Review of edits to a minibinder against a ChrR-like cupin domain-containing protein

The target was a bacterial ChrR-like cupin domain-containing protein, possibly a single domain of it: MNLSEPAAYSGELPDRAVAGDEGGALRRFREIMVQTDDLSWVDKTLAGLSHKMLWRDDESGASIALVRFEKGAGIPSAHAHASNQFMFCLRGRYTYEPTGITLTPGSFYWNPKGSVHGPTRAEEESVLLEVYDGPHYPTQPDWYTSEEDAR

The starting design was an 82-residue minibinder: KLKLGEIIMMEVQMMTKKEAREKLEEVISKLSPEKLEIFKKASKESGTMEEFEERVKDYDFTEEEQALGEMLFALMFALGLN

Structure prediction before any mutation:
């Protein structure tokens, strides 16, 4: 079989937000297959973090990515997400410091929407599959629209 | 409950550098030159969001302008521009 190269990863994946006009609601999604070793790690602004974006739906804000933490890196503060975060550890040893919960290869971890968690630390280089069922951060602050303008 | 400035700092830290630069351009485009210069000066003099907020608290900014200022600080901090 001659597999074409996956679409170039640019942070934007094929979007099937509009339901198929012929197949009904189930045709809203399109199969993808990606060999993640063929993707490049993209640095995040936080030192020691990089990701490979596998899938993103800009309408819902949902996403699936691999996230890599260098040894000693981590999320430096407690925080909460605006959606459910599901984590699966593929490599390494990744610890949530306040609780002592440690993800190792094969660990699954769910952070419910709004749950405060972190700081975290990667005790060794770690790679996790991160799934969000909506946006990472809270509903956009009204700094885009003043309360007075919105009335 | 986390404050808006804390949420902004966390979310910017999770952006790629490209995303952060694009958001910075967007924020800059939404501020008048005069208000932009006030926020840039305060950002360069501040090492934390709390210091930034203290430096700009006495200006008559709208809630929208205040949030844009906090986003500007977080982006400059994350990109090493302050």
């Amino acid at each position: 079989m001659n597999l074409s190269e996956p679409a170039a990863y640019s942070g934007e994946l094929p979007d099937r937000a509009v339901a198929g006009d012929e197949g009904g609601a189930l045709r809203r999604f399109r199969e993808i297959m990606v060999q993640t070793d063929d993707l490049s790690w993209v640095d995040k602004t936080l030192a020691g973090l990089s990701h490979k974006m596998l899938w993103r739906d800009d309408e819902s804000g949902a996403s699936i990515a691999l996230v890599r933490f260098e040894k000693g890196a981590g999320i430096p503060s407690a925080h909460a997400h605006a959606s459910n975060q599901f984590m699966f550890c593929l490599r390494g040893r990744y610890t949530y410091e306040p609780t002592g919960i440690t993800l190792t290869p094969g660990s699954f971890y769910w952070n419910p929407k709004g749950s405060v968690h972190g700081p975290t630390r990667a005790e060794e280089e770690s790679v996790l599959l991160e799934v969000y069922d909506g946006p990472h951060y809270p509903t956009q602050p009204d700094w885009y629209t003043s309360e007075e303008d919105a009335r | 409950k986390l404050k808006l400035g804390e949420i902004i700092m966390m979310e910017v830290q999770m952006m790629t550098k490209k995303e952060a630069r694009e958001k910075l351009e967007e924020v800059i485009s939404k501020l008048s030159p005069e208000k932009l210069e006030i926020f840039k000066k305060a950002s360069k003099e501040s090492g934390t969001m709390e210091e930034f907020e203290e430096r700009v608290k006495d200006y008559d900014f709208t809630e929208e302008e205040q949030a844009l200022g906090e986003m500007l600080f977080a982006l400059m901090f994350a990109l090493g521009l302050n």

All structures, and all judgments of whether an edit strengthened, weakened or preserved binding, came from computation rather than measurement.

The first candidate carried Met14→Asp, at the end of the binder's first helix. The methionine had rested against target Lys44, Leu49 and Ile75, with a backbone hydrogen bond to Lys44. The predicted affinity conferred by the edit far exceeded that of the starting design. Asp14 formed a salt bridge with target Lys44, hydrogen-bonded to His136 and lay against Tyr137. A carboxylate probably suited this lysine and histidine well enough to outweigh contacts lost at binder Gln13, Lys17 and Glu19. This candidate became the parent, the design on which further edits were made.

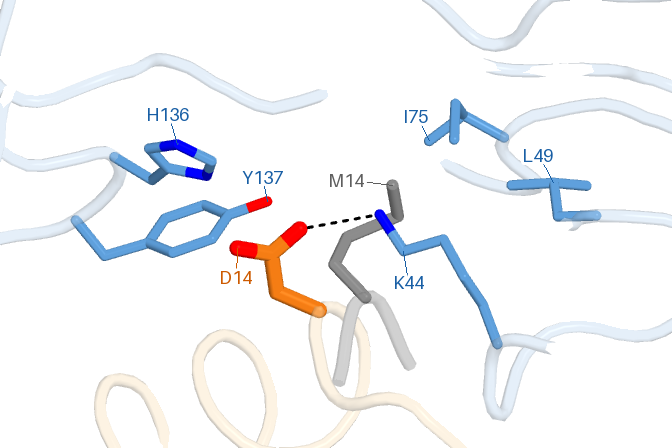
Met14→Asp, with the old side chain in gray, the new one in orange, and target Lys44, Leu49, Ile75, His136 and Tyr137 in blue. Each close-up shows one of several predicted models, with close polar atoms joined by dashes; the description keeps to bonds found in a majority of the models.

Asp14→Phe put an aromatic ring in place of the carboxylate that engaged target Lys44 and His136. Its predicted effect on binding was an impairment. The ring lay against target Ile75 and Tyr137 and the backbone bonded to Lys44, but this apparently did not make up for the lost salt bridge and His136 hydrogen bond. Asp14 stayed.

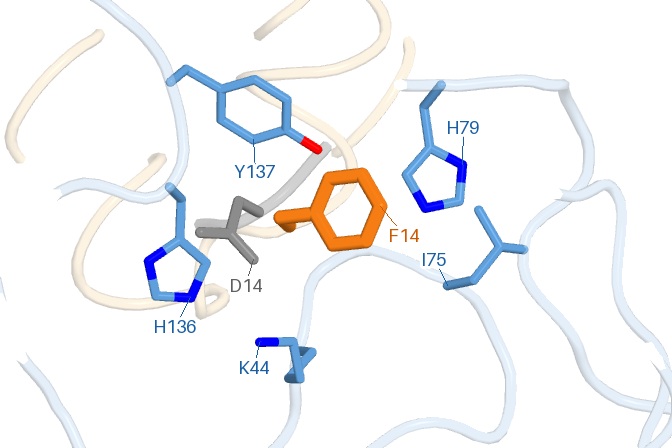
Asp14→Phe, shown with target Lys44, Ile75, His79, His136 and Tyr137.

The next candidate combined Leu4→His in the first helix with Ala20→Trp in the second. Leu4 had leaned on target Trp143, while Ala20 had only grazed Thr45. Set against the parent, the pair underperformed by a wide predicted margin and was dropped. The binder could not be placed reliably on the target, so there were no contacts to interpret, and this candidate alone could not show which edit was responsible.

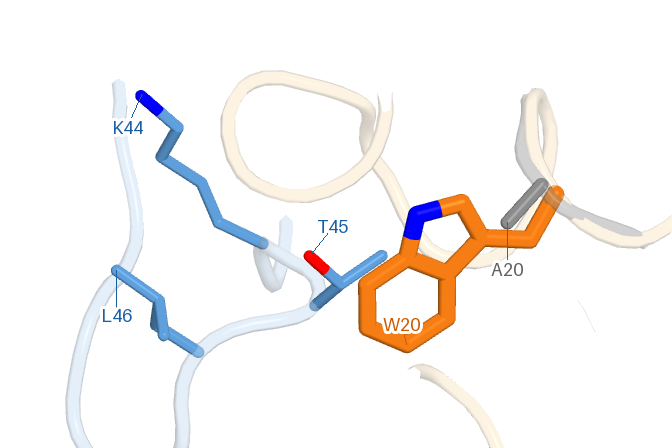
Ala20→Trp in the doubly edited candidate, laid onto the parent's pose beside target Lys44, Thr45 and Leu46.

Thr16→Ala shortened a residue in the loop after the first helix, where threonine had sat against target Val42 and His51. Carrying this edit, the design was predicted to be a much weaker binder than the parent. The binder shifted, and the alanine merely brushed target Val42 through Thr45 and His51. Threonine, which was retained, probably supplied the bulk needed to seat this loop, and may also have capped the start of the second helix.

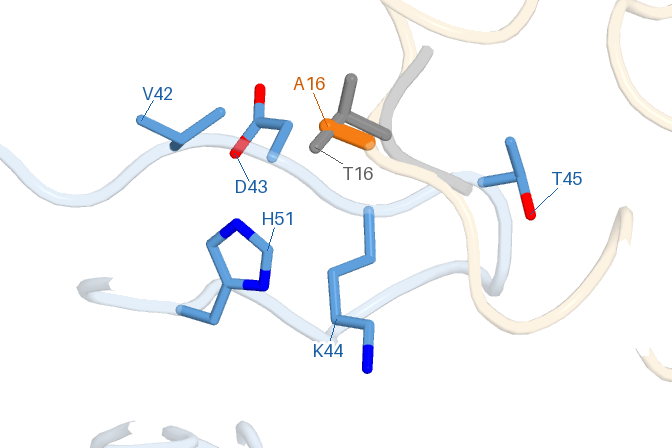
Thr16→Ala, shown with target Val42, Asp43, Lys44, Thr45 and His51.

Ile7→Val removed one carbon from a first-helix side chain that had lightly touched target Pro138 and Gln140. Computed binding after the edit was essentially unchanged. The valine had no lasting contact with the target and the binder moved, suggesting that the isoleucine's light contact had contributed little in this parent. The edit was not carried forward.

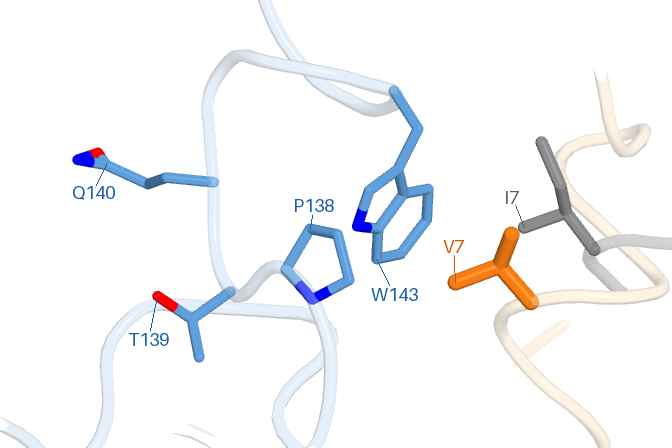
Ile7→Val, shown with target Pro138, Thr139, Gln140 and Trp143.

Met10→Lys placed a charge on the first helix where methionine had lain against target Tyr137. The modelled affinity roughly equalled that of the parent. The lysine kept the Tyr137 contact, reached target His79, and hydrogen-bonded to Ser77 and the backbone of Ala78. Its long carbon chain likely stood in for methionine, while the new bonds may only have repaid the cost of drawing a charge out of water. Met10 remained.

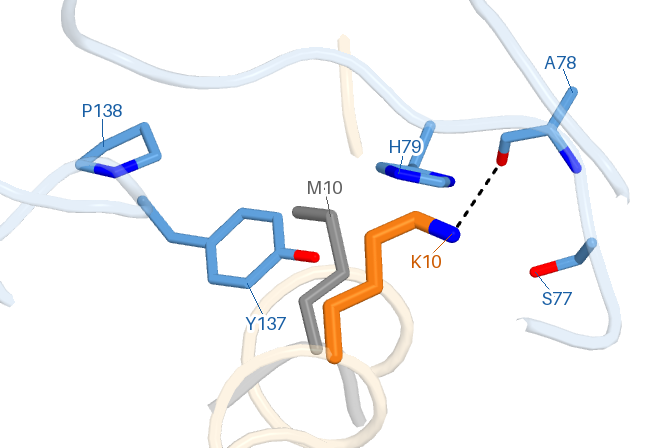
Met10→Lys, shown with target Ser77, Ala78, His79, Tyr137 and Pro138.

Ala20→Trp was then made alone, at the second-helix position that had skimmed target Thr45. The predicted effect was a severe impairment, and no dependable bound arrangement emerged. The large indole may have crowded the target loop around Thr45 or disturbed the binder's own helix packing. This edit, again discarded, was enough to account for the earlier pair's result, leaving the effect of Leu4→His unknown.

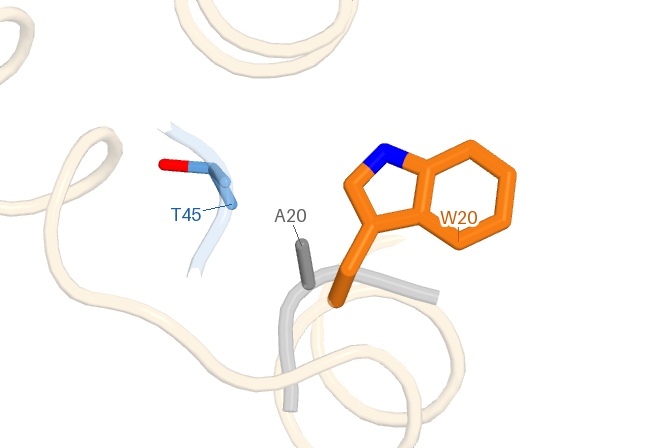
Ala20→Trp, laid onto the parent's pose beside target Thr45.

Glu64→Arg reversed a charge on the fifth helix, where the glutamate had made glancing contact with target Trp143. In predicted standing, the candidate about matched the parent. The arginine settled against Trp143, and binder Glu19 regained its salt bridge with target Arg56. Since these added contacts brought no clear benefit, they were probably peripheral, and the parent was kept.

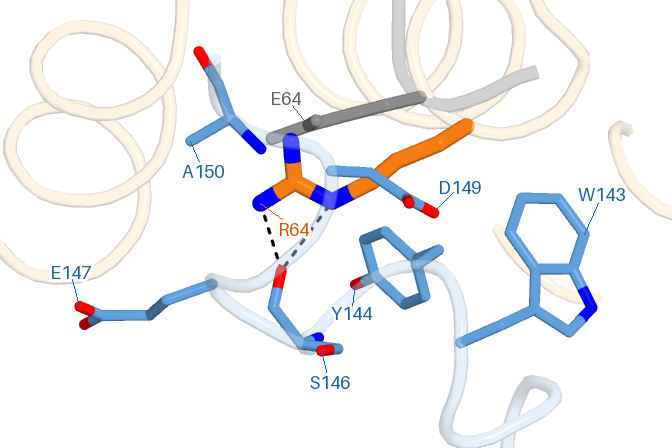
Glu64→Arg, shown with target Trp143, Tyr144, Ser146, Glu147, Asp149 and Ala150.

Met15→Gln altered the loop residue whose backbone had hydrogen-bonded to the backbone of target Thr45. With glutamine there, the design was expected to bind far more weakly than the parent, and its position on the target was uncertain. Glutamine can make the same backbone bond, so that contact did not explain the result. The hydrophobic methionine, which stayed, may have helped hold the binder's loop in shape.

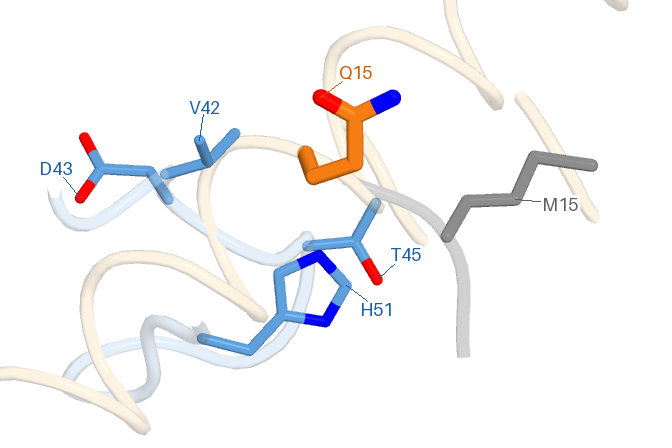
Met15→Gln, laid onto the parent's pose beside target Val42, Asp43, Thr45 and His51.

Asp14→Leu exchanged the partner of target Lys44 and His136 for a nonpolar side chain of similar shape. Predicted binding after the edit was sharply reduced. The leucine retained only the contact with target Tyr137, although binder Gln13 recovered a backbone bond to target Leu46 and binder Lys17 again met target Thr45. This suggested that aspartate's charge and hydrogen bonding mattered more than its shape, and the edit was dropped.

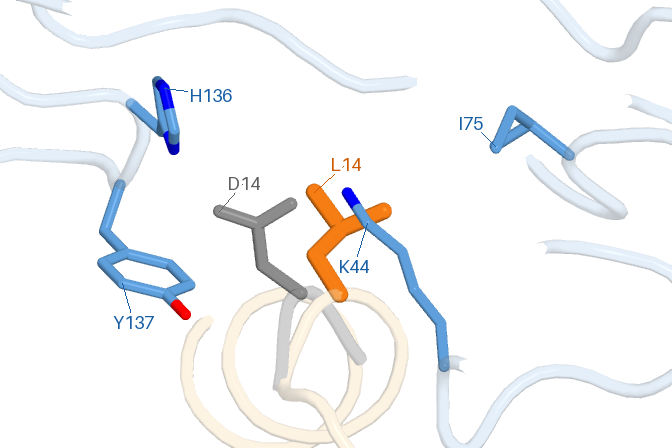
Asp14→Leu, shown with target Lys44, Ile75, His136 and Tyr137.

Lys17→Glu reversed the charge at the start of the second helix. The lysine had rested on target Asp43, and their backbones had shared a hydrogen bond. The computed affinity conferred by glutamate trailed that of the parent. The backbone bond disappeared and Glu17 only brushed target Asp43 and Thr45, in a shifted pose that brought binder Leu2 against target His79. Repulsion between Glu17 and Asp43 was a plausible cause. Lys17 was kept.

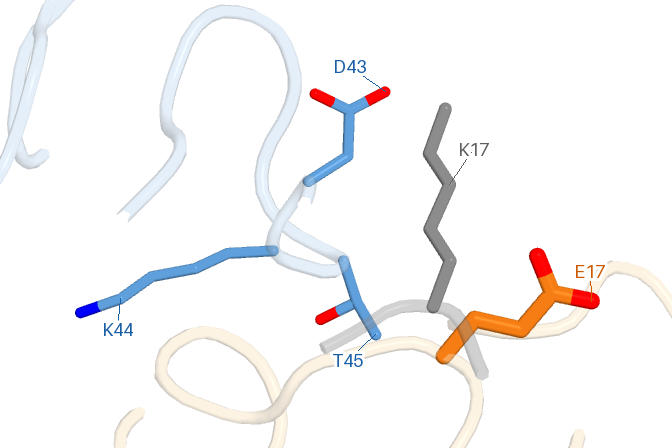
Lys17→Glu, shown with target Asp43, Lys44 and Thr45.

Met10→Val put a short, branched side chain where methionine had met target Tyr137. The modelled effect on binding was an impairment, so the parent stood. Valine still touched Tyr137, but the binder was repositioned. Given that lysine had been tolerated, this position seemed to prefer a long, flexible side chain, and valine's lower helix propensity may also have counted.

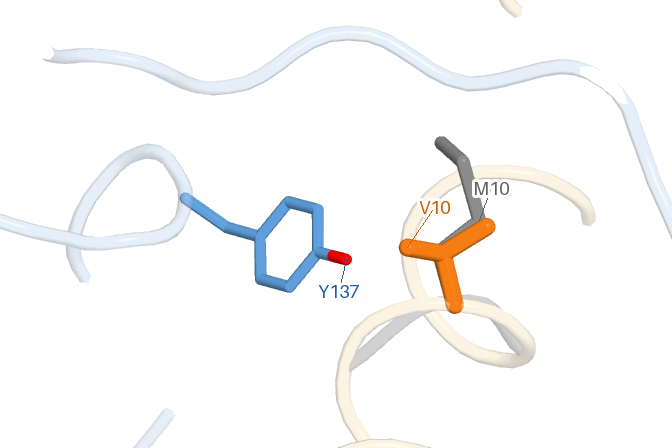
Met10→Val beside target Tyr137, with the parent laid onto the candidate's pose.

Lys17→Met removed the charge but kept most of the length of the side chain lying on target Asp43. Compared with the parent, the candidate came out about level in predicted binding and was not adopted. Despite a change in pose, methionine preserved the backbone bond to Asp43 and lay along target Asp43, Lys44 and Thr45. A positive charge therefore seemed dispensable here, although a negative one had been unfavorable.

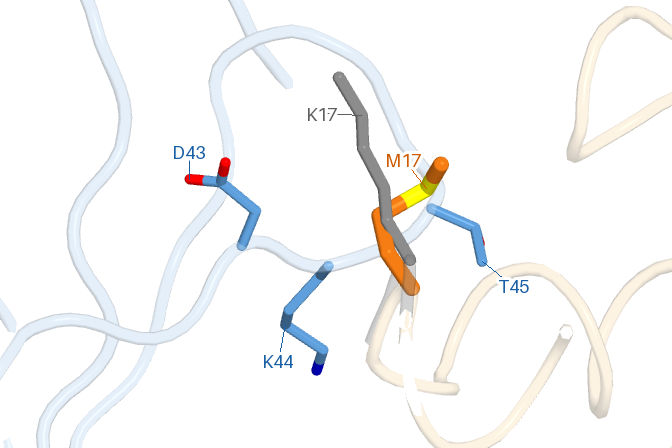
Lys17→Met, shown with target Asp43, Lys44 and Thr45.

Gln13→Phe changed a first-helix residue that had leaned on target Leu46 and bonded through its backbone to Thr45. Carrying phenylalanine, the design was predicted to be a stronger binder than the parent. Both contacts survived, and the ring also reached target Pro76. As the pose adjusted, binder Leu2 met target His79 and binder Glu19 paired with target Arg56. The nonpolar leucine and proline likely suited an aromatic ring better than an amide. This candidate became the parent.

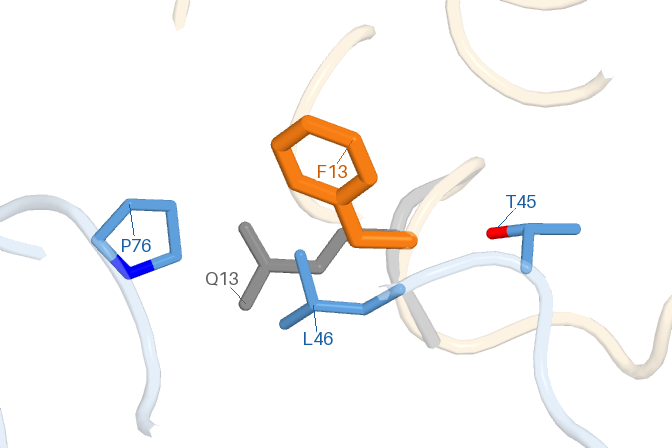
Gln13→Phe beside target Thr45, Leu46 and Pro76, with the earlier binder laid onto the new pose.

Val12→Asn and Lys17→Asn were made together on either side of the binder's loop. The backbone of Val12 had bonded to target Thr45, while Lys17 had rested on target Asp43 and bonded to its backbone. Computed binding after these edits was greatly reduced, with no trustworthy placement of the binder. Asparagine is a relatively poor helix former and might have distorted this stretch, but neither edit was tested alone, so the loss could not be assigned. Both were discarded.

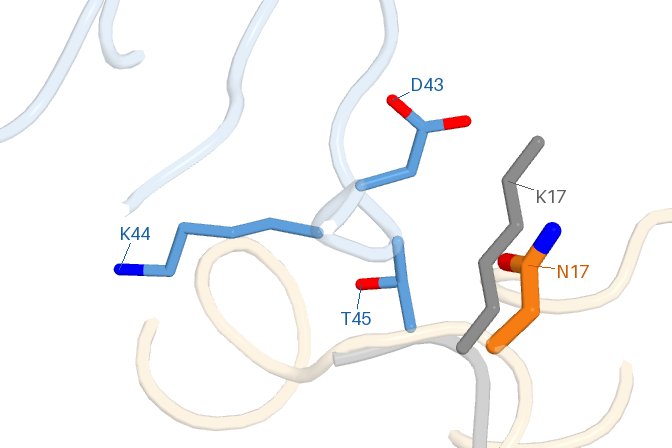
Lys17→Asn in the doubly edited candidate, laid onto the parent's pose beside target Asp43, Lys44 and Thr45.

Lys1→Phe changed the binder's amino-terminal residue, which had no persistent contact with the target. The predicted affinity was about equal to the parent's. Phenylalanine found no stable partner either, presumably because the chain end lay outside the working interface, and the edit was left behind.

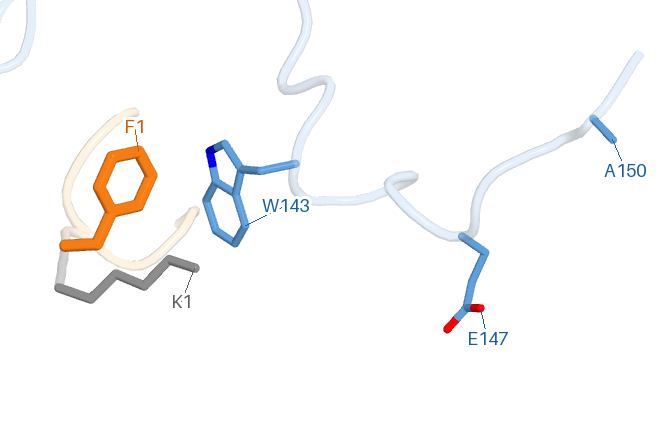
Lys1→Phe, shown with target Trp143, Glu147 and Ala150.

Asp14→Met restored the starting residue, now beside Phe13, in place of the aspartate that contacted target Lys44, His136 and Tyr137. The predicted effect was a large impairment. Methionine touched target Leu49 and made a backbone bond to Lys44. In the altered pose, binder Phe13 gained a backbone bond to target Leu46, while binder Lys17 no longer rested on target Asp43. Loss of the carboxylate's polar interactions was again the likely reason, and Asp14 stayed.

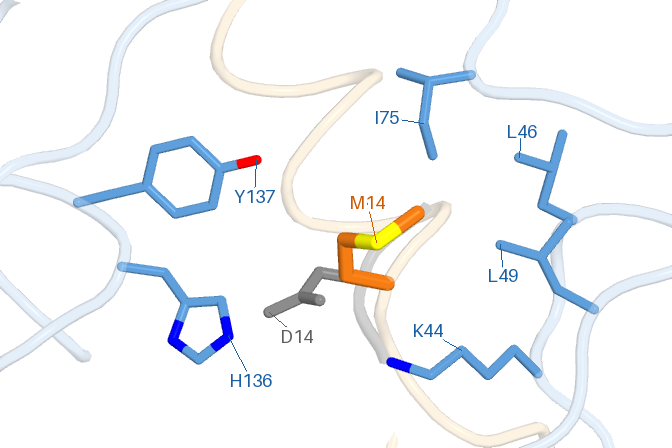
Asp14→Met, shown with target Lys44, Leu46, Leu49, Ile75, His136 and Tyr137.

Glu11→Asp in the first helix was paired with Lys18→Glu in the second. Glu11 had lain against target Tyr137, whereas Lys18 had no regular partner on the target. Set against the parent, the pair outperformed it in predicted binding, and both edits were kept. Asp11 still met Tyr137, Glu18 remained free of steady contact, and a shift in pose brought binder Ile7 onto target Pro138. The shorter acid may have let the helix settle closer, or the charge reversal may have acted indirectly, but neither edit could be credited separately.

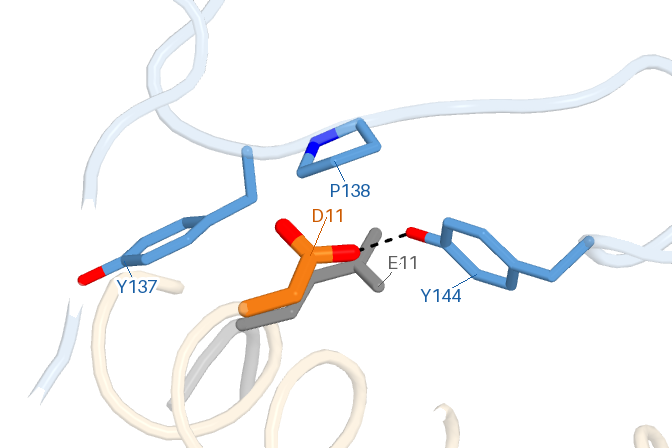
Glu11→Asp, shown with target Tyr137, Pro138 and Tyr144.

That candidate was the best design overall. It carried Glu11→Asp, Gln13→Phe, Met14→Asp and Lys18→Glu, had a confidently modelled interface, and was predicted to bind far better than the starting design.

Its sequence was: KLKLGEIIMMDVFDMTKEEAREKLEEVISKLSPEKLEIFKKASKESGTMEEFEERVKDYDFTEEEQALGEMLFALMFALGLN

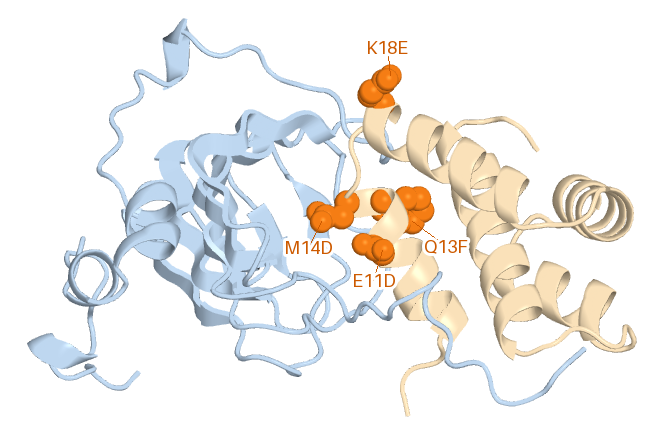
The whole final complex, with the target in pale blue, the binder in pale orange, and side chains that differ from the start as orange spheres.

The predictions favored an interface carried by binder positions 10 to 17, running from the first helix through the loop into the second. The clearest preference was for aspartate at 14, paired with target Lys44 and His136. An aromatic ring at 13 suited target Leu46 and Pro76, and threonine at 16 suited Val42 and His51. Long side chains, either methionine or lysine, served at 10 against target Tyr137 and at 17 against Asp43. Backbone hydrogen bonds from binder positions 12, 13 and 15 to target Thr45, and from 17 to Asp43, suggested that the shape of this stretch also needed preserving. Asp11 and Glu18 were favored as a pair, while the edits at binder positions 1, 7 and 64 made little difference.

In the binder, the predictions argued against a hydrophobic residue at 14, glutamine for the methionine at 15, alanine at 16, tryptophan for the small alanine at 20, and asparagines at 12 and 17 together. Valine at 10 and glutamate at 17, next to target Asp43, were also disfavored, though less severely.